A tryptophan offers its broad indole ring to the binder at this site on a beta-glucanase from an Omnitrophica bacterium. The binder is a helical miniprotein of 87 residues. All structures and binding effects described here are inferred by computation, and none has been measured.

Target sequence: MTRLFQLCMAAALAVGMTAPAAFAKEYKFGDHTSSTLTVKAWQAFGAEEYEDAIVYARKCVELYQEPAREMQAGLEDYVTGTNDEVFSYWALNDVATSLFIQAKSLIALERTDEARAVIQELVDNFTFGQCWDPSGGWFWRPAEAAGELL

Starting binder: SFVDIVVPLMKDALARILPFGFGTKYGLSLEELESKLEEALRRAGDDEEKLKKAVDEFAEKYIKSESKRKKLKKSFKWIAKIAKKIA

Predicted complex (target, then binder):
Amino acid sequence: MTRLFQLCMAAALAVGMTAPAAFAKEYKFGDHTSSTLTVKAWQAFGAEEYEDAIVYARKCVELYQEPAREMQAGLEDYVTGTNDEVFSYWALNDVATSLFIQAKSLIALERTDEARAVIQELVDNFTFGQCWDPSGGWFWRPAEAAGELL
Amino acid sequence: SFVDIVVPLMKDALARILPFGFGTKYGLSLEELESKLEEALRRAGDDEEKLKKAVDEFAEKYIKSESKRKKLKKSFKWIAKIAKKIA
């Protein structure tokens, strides 16, 4: 069990990118939904394209951190009701997931100080986010998982 | 256009709040519910106040749970802000 797919991730394959010699890499964010951005981040991470994974994950946090903070503030603990109730915290869940992907990508790039800062942000501010594992049929907790990374 | 950005964001939030499309007042599938939401938003156009009203009316018409209606309405507040950043 070494690869995880999330319900909030679509199974779209990452398209290979060629950087023109004269230009900085241009990123495409699709429809800018948190679902699309997290899928792109996971796909880049799975392809070991860690700089790309960070870009997609940071875009998700940039766009969705405010509703994610609002959802976090409304919780005193992890949601343990129905799967529907957990899914309904969509911004919190996707921002927490995106911070986890950032942390793993930064660690893979040996940018450990930056990873530590991202882990701290995840643990402190998005503690109760949960990510669906469709292969196992359960939610896992990005903040708890991130606490084990360093 | 503004509504072109808002529509996919609202449909994504709706699918997360009602992930299997169940909990509707008329037994609609998620696909049908998403289509009804898109139709309501496009009819309202680019005006944020009209879009908010369309979301409020959609939630009251189609969603059984008060909690999920509130989540969808609150999602629009944030999605309008996000859509402005994208535009």

That tryptophan is the target's Trp90. The binder meets it with Ala13, Arg16 and Ile17 from helix 1, and Ser75 and Ile79 from helix 4. Each design below edits the parent, meaning the best binder so far.

## Design 1: V7A + P8T

Both edits fall in helix 1, where Val7 has no steady target contact and Pro8 rests against the target's Asp31. With V7A + P8T, the binder's predicted grip stays about as it was, and the parent is retained. Thr8 still rests on Asp31 and Ala7 remains clear of the target, so this contact seems not to require proline.

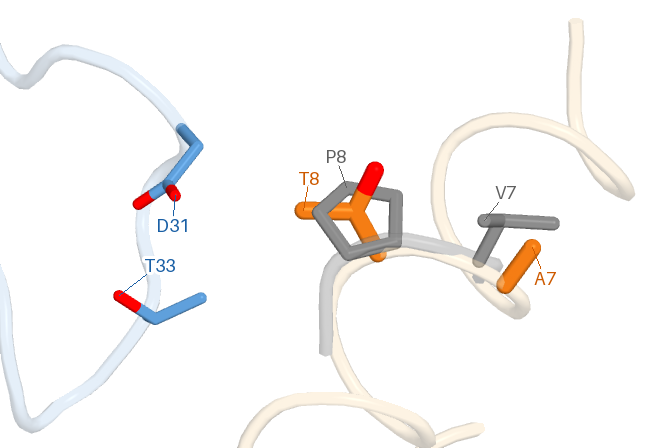
V7A + P8T beside the target's Asp31 and Thr33, with old side chains gray, new ones orange and target residues blue. Throughout, dashed lines are the polar contacts of just the one model drawn; only those that persist from model to model count as bonds in the text.

## Design 2: K71M + F76Y

In helix 4, Lys71 lies against the target's Ser88, while Phe76 makes no lasting contact. In terms of predicted binding, K71M + F76Y improves on the parent and replaces it.

The binder's new Met71 only grazes Ser88 and the target's own Met71, and Tyr76 stays off the interface. Nearby, the binder's Trp78 gains contact with that target methionine, and its Lys81 pairs with Glu66 as Lys77 releases Glu70. An uncharged side chain may suit this partly nonpolar patch, though neither edit is tested alone.

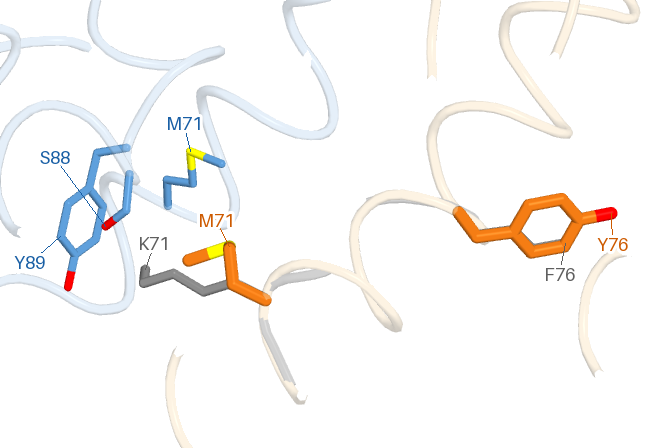
K71M + F76Y, with the target's Met71, Ser88 and Tyr89.

## Design 3: L9I + P19A + S67K

Leu9 in helix 1 touches the target's Thr33, the loop residue Pro19 touches Asp84 and Phe87, and Ser67 in helix 4 has no steady partner. L9I + P19A + S67K appears beneficial to predicted binding, and all three edits carry forward.

Ile9 reaches the target's Tyr64 as well as Thr33, Ala19 keeps the Phe87 contact, and Lys67 forms a salt bridge with Glu85. Added nonpolar packing and a positive charge beside an acidic surface are both plausible contributors.

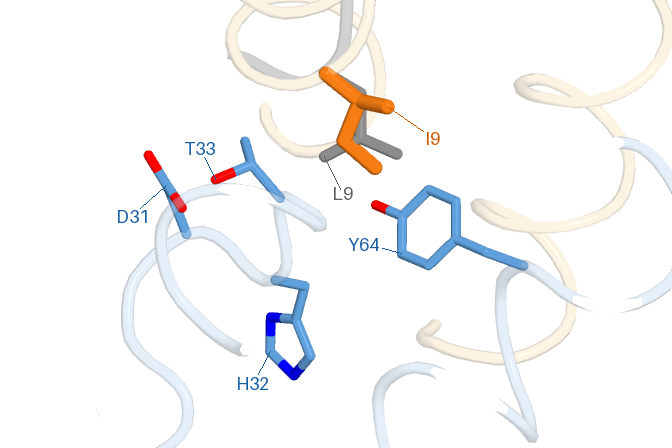
L9I among the target's Asp31, His32, Thr33 and Tyr64.

## Design 4: P8T + D12Y + F22N

Pro8 rests on the target's Asp31, and the loop residue Phe22 brushes Asp84. Asp12, in helix 1, touches Thr33 and hydrogen-bonds to the target's Ser35, including its backbone. For P8T + D12Y + F22N, computed binding is roughly steady, and the parent stands.

Thr8 and Asn22 keep the old contacts. Tyr12 spreads across Thr33, Ser35 and Trp90 and hydrogen-bonds to Asp94, but the binder's Arg16 loses its bonds to Ser35 and Asp94. Gains and losses may cancel.

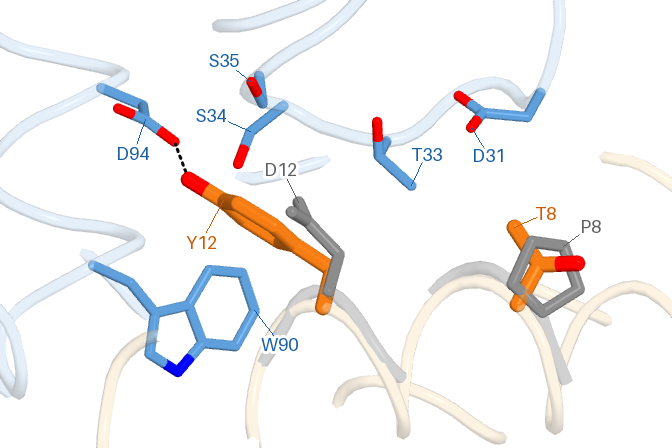
P8T + D12Y, with the target's Asp31, Thr33, Ser35, Trp90 and Asp94.

## Design 5: D12T + K85F

Asp12 bonds to the target's Ser35, and Lys85, near the end of helix 4, lies against Leu63. Given D12T + K85F, the design is expected to fall far short of the parent in binding.

Thr12 only skims target residues 33 to 35, Phe85 meets Glu62 and Leu63, and the binder's Ser75 loses its hydrogen bond to Trp90. Threonine is a poor helix former, and phenylalanine removes a positive charge near an acidic residue. Either could matter.

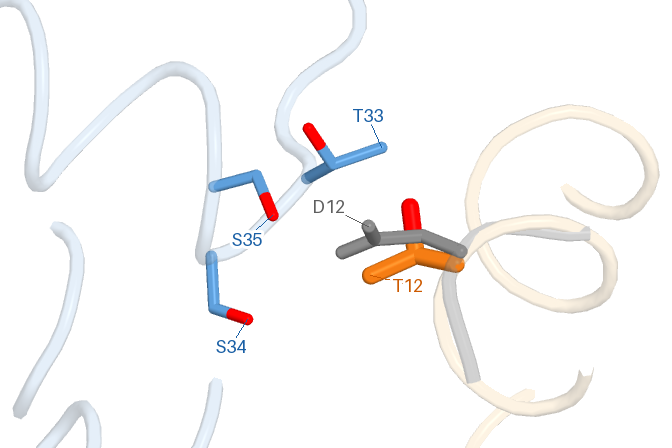
D12T beside the target's Thr33, Ser34 and Ser35.

## Design 6: A19N + S75V + I86N

Ala19 touches the target's Phe87, Ser75 hydrogen-bonds to Trp90, and Ile86 at the end of helix 4 sits against His32 and Leu63. These three edits loosen the predicted grip greatly.

The design cannot be placed reliably on the target, so its contacts are unknown. Valine cannot make serine's side-chain hydrogen bond, and asparagine brings polarity to two nonpolar contacts, which may explain the loss.

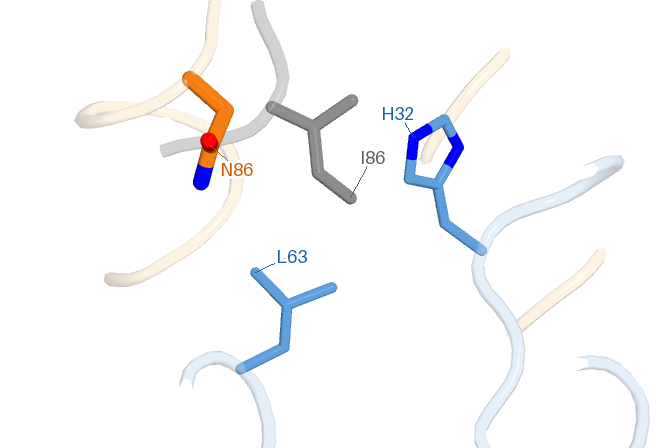
I86N laid onto the parent's pose, with the target's His32 and Leu63.

## Design 7: P8V + I9L

Pro8 contacts the target's Asp31, and Ile9 spans Thr33 and Tyr64. For predicted binding, P8V + I9L is a step backward from the parent.

Val8 keeps Asp31, but Leu9 touches only Thr33, and the binder's Asp12 loses its bond to the Ser35 backbone. As in design 3, isoleucine seems the better shape for reaching Tyr64, although valine may share responsibility.

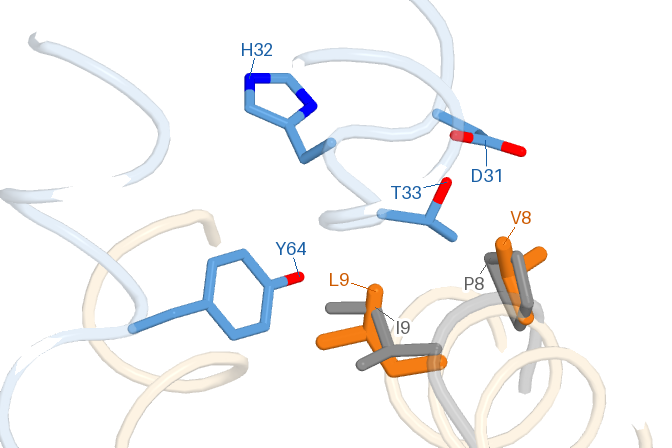
P8V + I9L near the target's Asp31, Thr33 and Tyr64.

## Design 8: D12S + F20E

Asp12 bonds to the target's Ser35, while the loop residue Phe20 lies on Asn83 and Phe87. D12S + F20E appears inconsequential for modelled binding and is not kept.

Ser12 retains only the Thr33 contact. Glu20 touches Asp84 and hydrogen-bonds to Asn83, perhaps offsetting the loss. Evidently the hydrogen bonds of Asp12 are not indispensable.

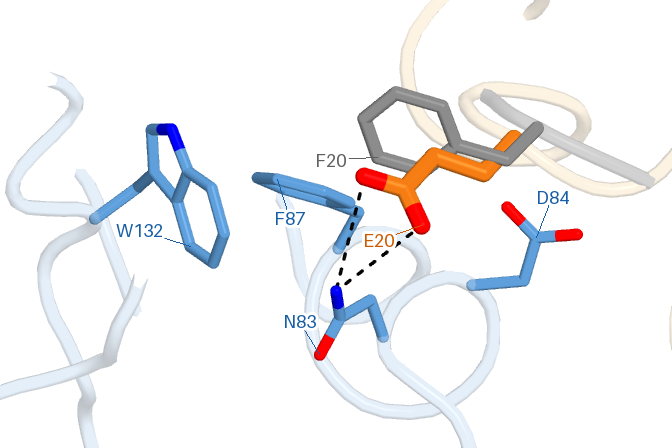
F20E with the target's Asn83, Asp84, Phe87 and Trp132.

## Design 9: W78R + I79W

In helix 4, Trp78 covers the target's Glu66, Pro67 and Glu70, hydrogen-bonding to the last, and Ile79 presses against Trp90. For W78R + I79W, predicted binding is much lower.

No dependable binding arrangement emerges. Arginine could complement the glutamates but probably cannot replace the broad indole face, while a tryptophan at 79 may crowd Trp90.

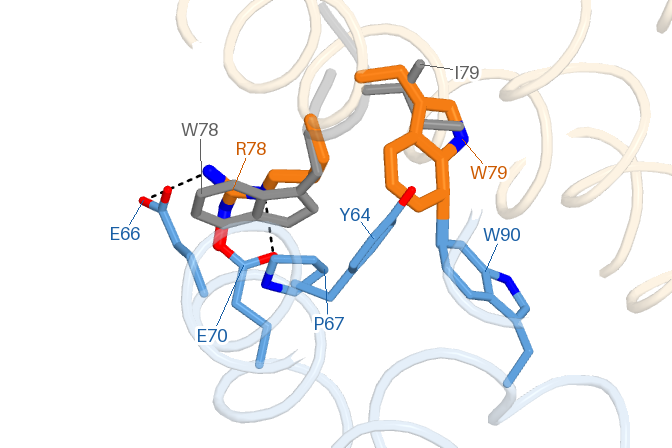
W78R + I79W, with the target's Tyr64, Glu66, Pro67, Glu70 and Trp90.

## Design 10: K85R + I86E

Lys85 and Ile86 both contact the target's Leu63, and Ile86 also meets His32. With K85R + I86E, the design is expected to bind far less well than the parent.

Arg85 makes only glancing contact with Glu62 and Leu63. Glu86 gains a salt bridge to the target's Lys59, but leaves His32 and approaches the like-charged Glu62. Repulsion and poorer nonpolar packing probably outweigh the new bridge.

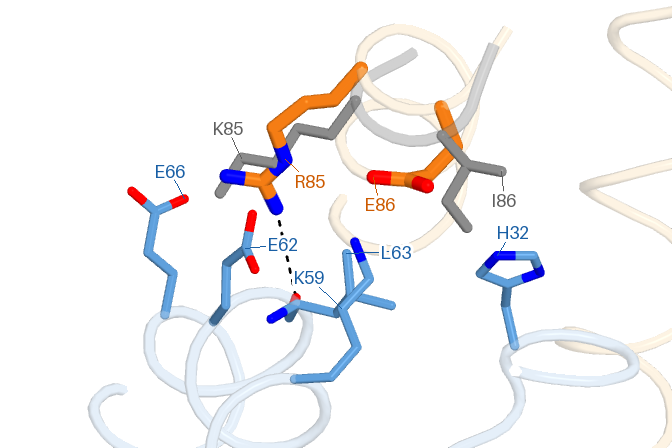
K85R + I86E among the target's His32, Lys59, Glu62 and Leu63.

## Design 11: K74L + I86L

Lys74 in helix 4 brushes the target's Glu70, and Ile86 sits against His32 and Leu63. K74L + I86L leaves the predicted grip essentially unchanged, so the parent stays.

Leu74 settles against Glu70, and Leu86 preserves both of isoleucine's contacts. Set beside the asparagine and glutamate designs, this suggests that position 86 needs nonpolar character more than one exact shape.

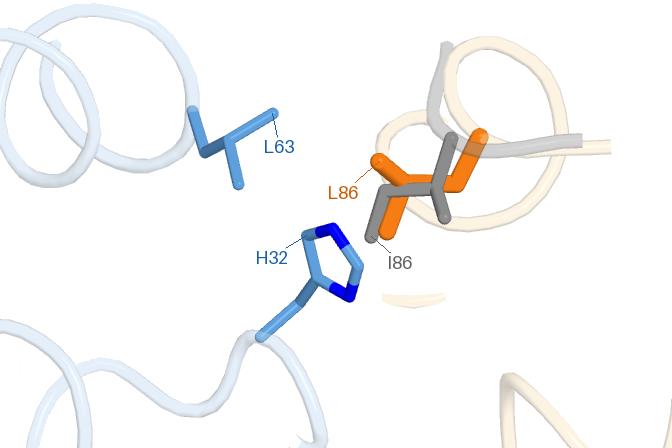
I86L with the target's His32 and Leu63.

## Design 12: F20E + M71Y

Phe20 lies on the target's Asn83 and Phe87, and the binder's Met71 touches Ser88. In computed binding, F20E + M71Y is a long step backward.

Glu20 sits near the like-charged Asp84. Tyr71 hydrogen-bonds to the target's Tyr89, but the binder's Ile17 loses contact with Ser88. Since F20E was tolerated in design 8, the bulky tyrosine is the likelier cause, although Glu20 also lacks its earlier bond to Asn83.

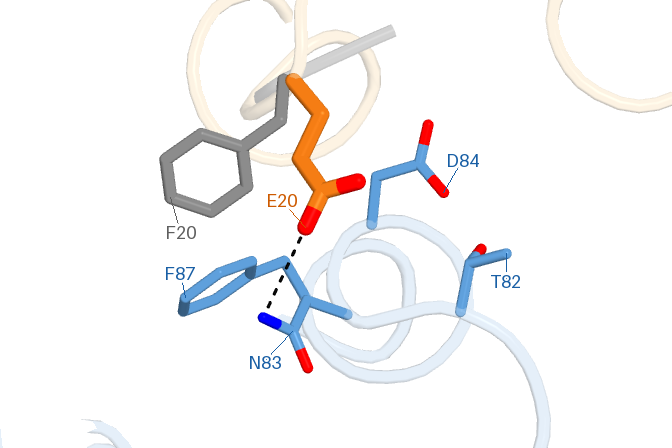
F20E beside the target's Thr82, Asn83, Asp84 and Phe87.

## Design 13: F22L + K68F + K85I

Phe22 grazes the target's Asp84, Lys68 in helix 4 forms a salt bridge with it, and Lys85 contacts Leu63. F22L + K68F + K85I appears highly detrimental to predicted binding.

Leu22 and Phe68 both lie against Asp84, with Phe68 also on Ser88, while Ile85 scarcely reaches Leu63. Surrounding a carboxylate with nonpolar groups while removing its charged partner is probably costly, and losing Lys85 may add to that.

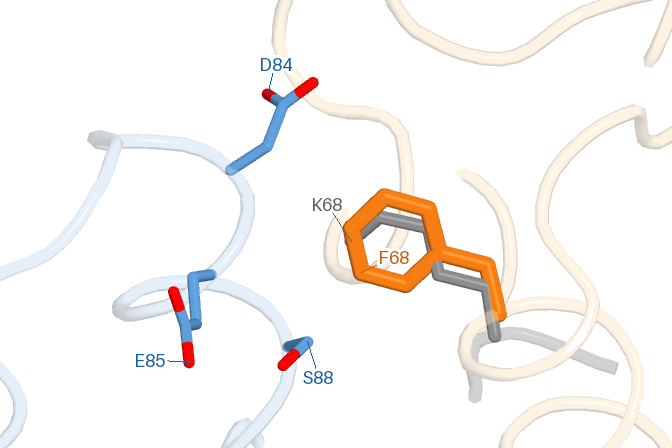
K68F with the target's Asp84, Glu85 and Ser88.

## Design 14: D12P + K85R

Asp12 bonds to the target's Ser35 from within helix 1, and Lys85 rests on Leu63. For D12P + K85R, modelled binding is far lower.

The design's position on the target is uncertain. Proline lacks the backbone NH that a mid-helix residue needs, so it may distort helix 1. However, K85R also featured in the large loss of design 10 and cannot be assumed harmless.

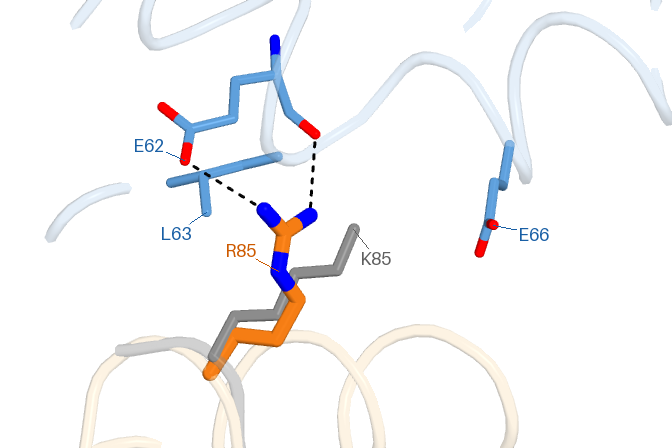
K85R near the target's Glu62, Leu63 and Glu66.

## Design 15: Y26N + K74Q

The loop residue Tyr26 has no steady target contact, and Lys74 brushes the target's Glu70. Given Y26N + K74Q, the design is expected to surpass the parent in binding, and it becomes the new parent.

Asn26 stays off the interface and Gln74 only grazes Glu70. The binder's Lys81 regains a salt bridge to Glu66, but that bridge also appeared in design 4 without a gain. The contacts do not clearly explain this result.

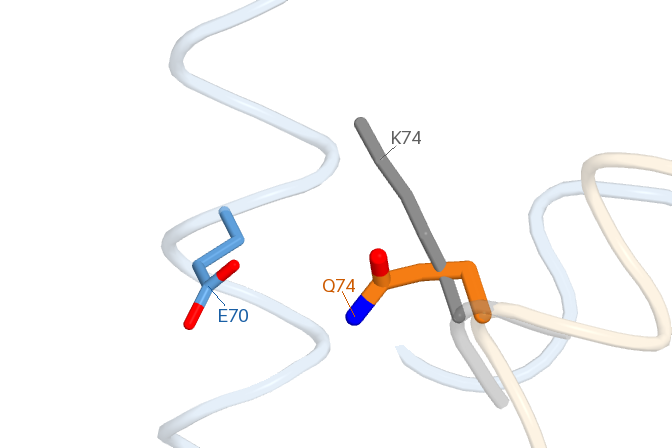
K74Q beside the target's Glu70.

## Design 16: S35D + K50E

The binder's Ser35 in helix 2 and Lys50 in helix 3 have no lasting target contacts. After S35D + K50E, the predicted grip is much the same, and the parent is retained. Neither new acid engages the target, which probably explains why the added negative charge matters little.

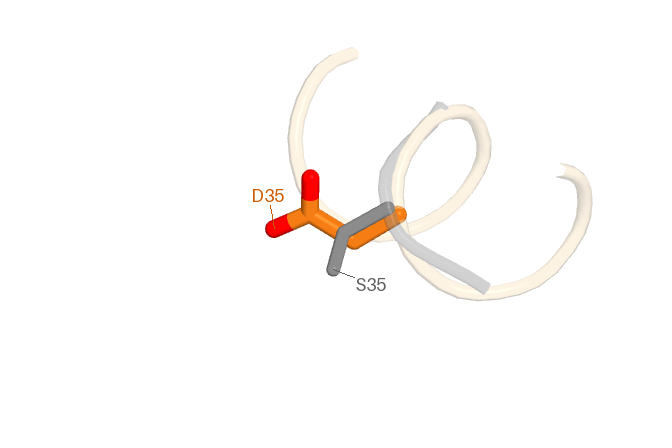
S35D on the binder, with no target residue close enough to draw.

## Design 17: G23D + E34G

Neither Gly23 in the loop nor Glu34 in helix 2 steadily touches the target. In predicted binding, G23D + E34G is neither a gain nor a loss, and it is set aside. The new residues also lack steady contacts, and the binder's Phe20 simply takes over from Ala19 against the target's Asp84.

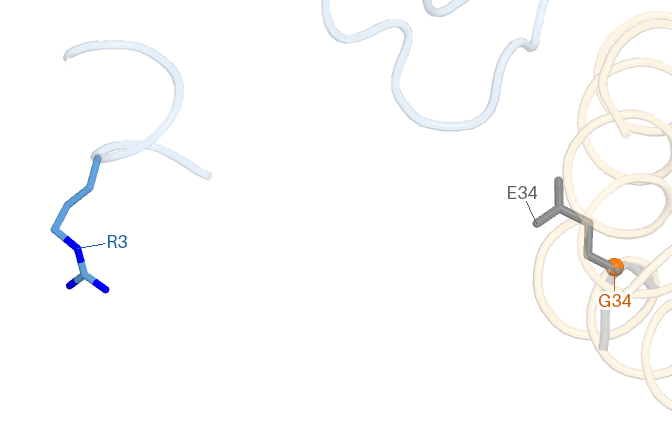
E34G with the target's Arg3.

## Design 18: F20G + D47S

In the current parent, the loop residues Phe20 and Asp47 have no steady target partners. F20G + D47S appears to make little difference to computed binding, and the parent stands. Gly20 grazes the target's Asp84, Ala19 loses that contact, and Ser47 stays clear. The ring at position 20 seems dispensable.

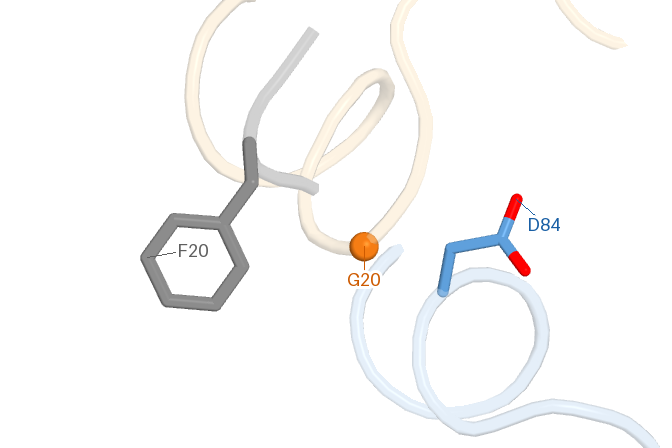
F20G near the target's Asp84, with the parent laid onto the new pose.

## The resulting binder

Design 15 is the best overall. It carries L9I + P19A + Y26N + S67K + K71M + K74Q + F76Y, has a confidently modelled interface, and is predicted to bind far better than the starting binder.

Final sequence: SFVDIVVPIMKDALARILAFGFGTKNGLSLEELESKLEEALRRAGDDEEKLKKAVDEFAEKYIKSEKKRKMLKQSYKWIAKIAKKIA

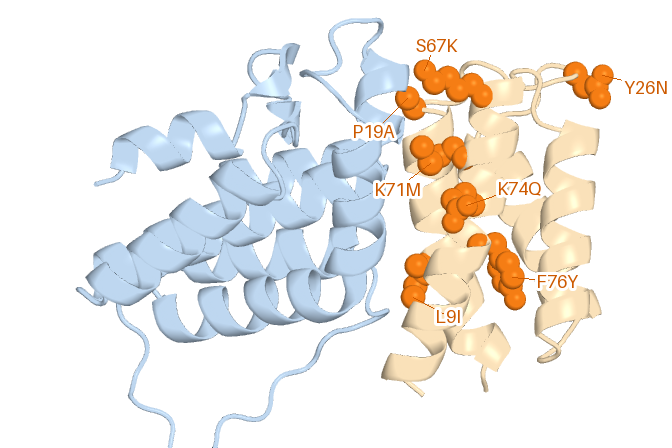
The final complex, with the target pale blue, the binder pale orange and side chains that differ from the start as orange spheres.

## What the target wants

The predictions favor a close fit around the target's Trp90, made by the binder's Ala13, Arg16, Ile17 and Ile79, with a small hydrogen-bonding serine at 75. Alongside it, they favor the binder's Trp78 over Pro67, Glu70 and Met71, isoleucine at 9 and 82 against Tyr64, and isoleucine or leucine at 86 against His32 and Leu63. Methionine at 71 fares better than lysine or tyrosine in the combinations tried.

The target's acidic residues pair with positive side chains: the binder's Arg16 with Asp94, Lys67 with Glu85, Lys68 with Asp84 and Lys81 with Glu66. Lysine is also the safest choice at 85, since every design replacing it loses heavily in predicted binding. Position 12 accepts aspartate, serine or tyrosine, and position 20 is permissive.

The predictions disfavor threonine or proline at 12, polar residues at 86, aromatic bulk at 68, 71 or 79, and removal of Ser75 or Trp78. Because edits always came in groups, each of these preferences is an inference from combinations.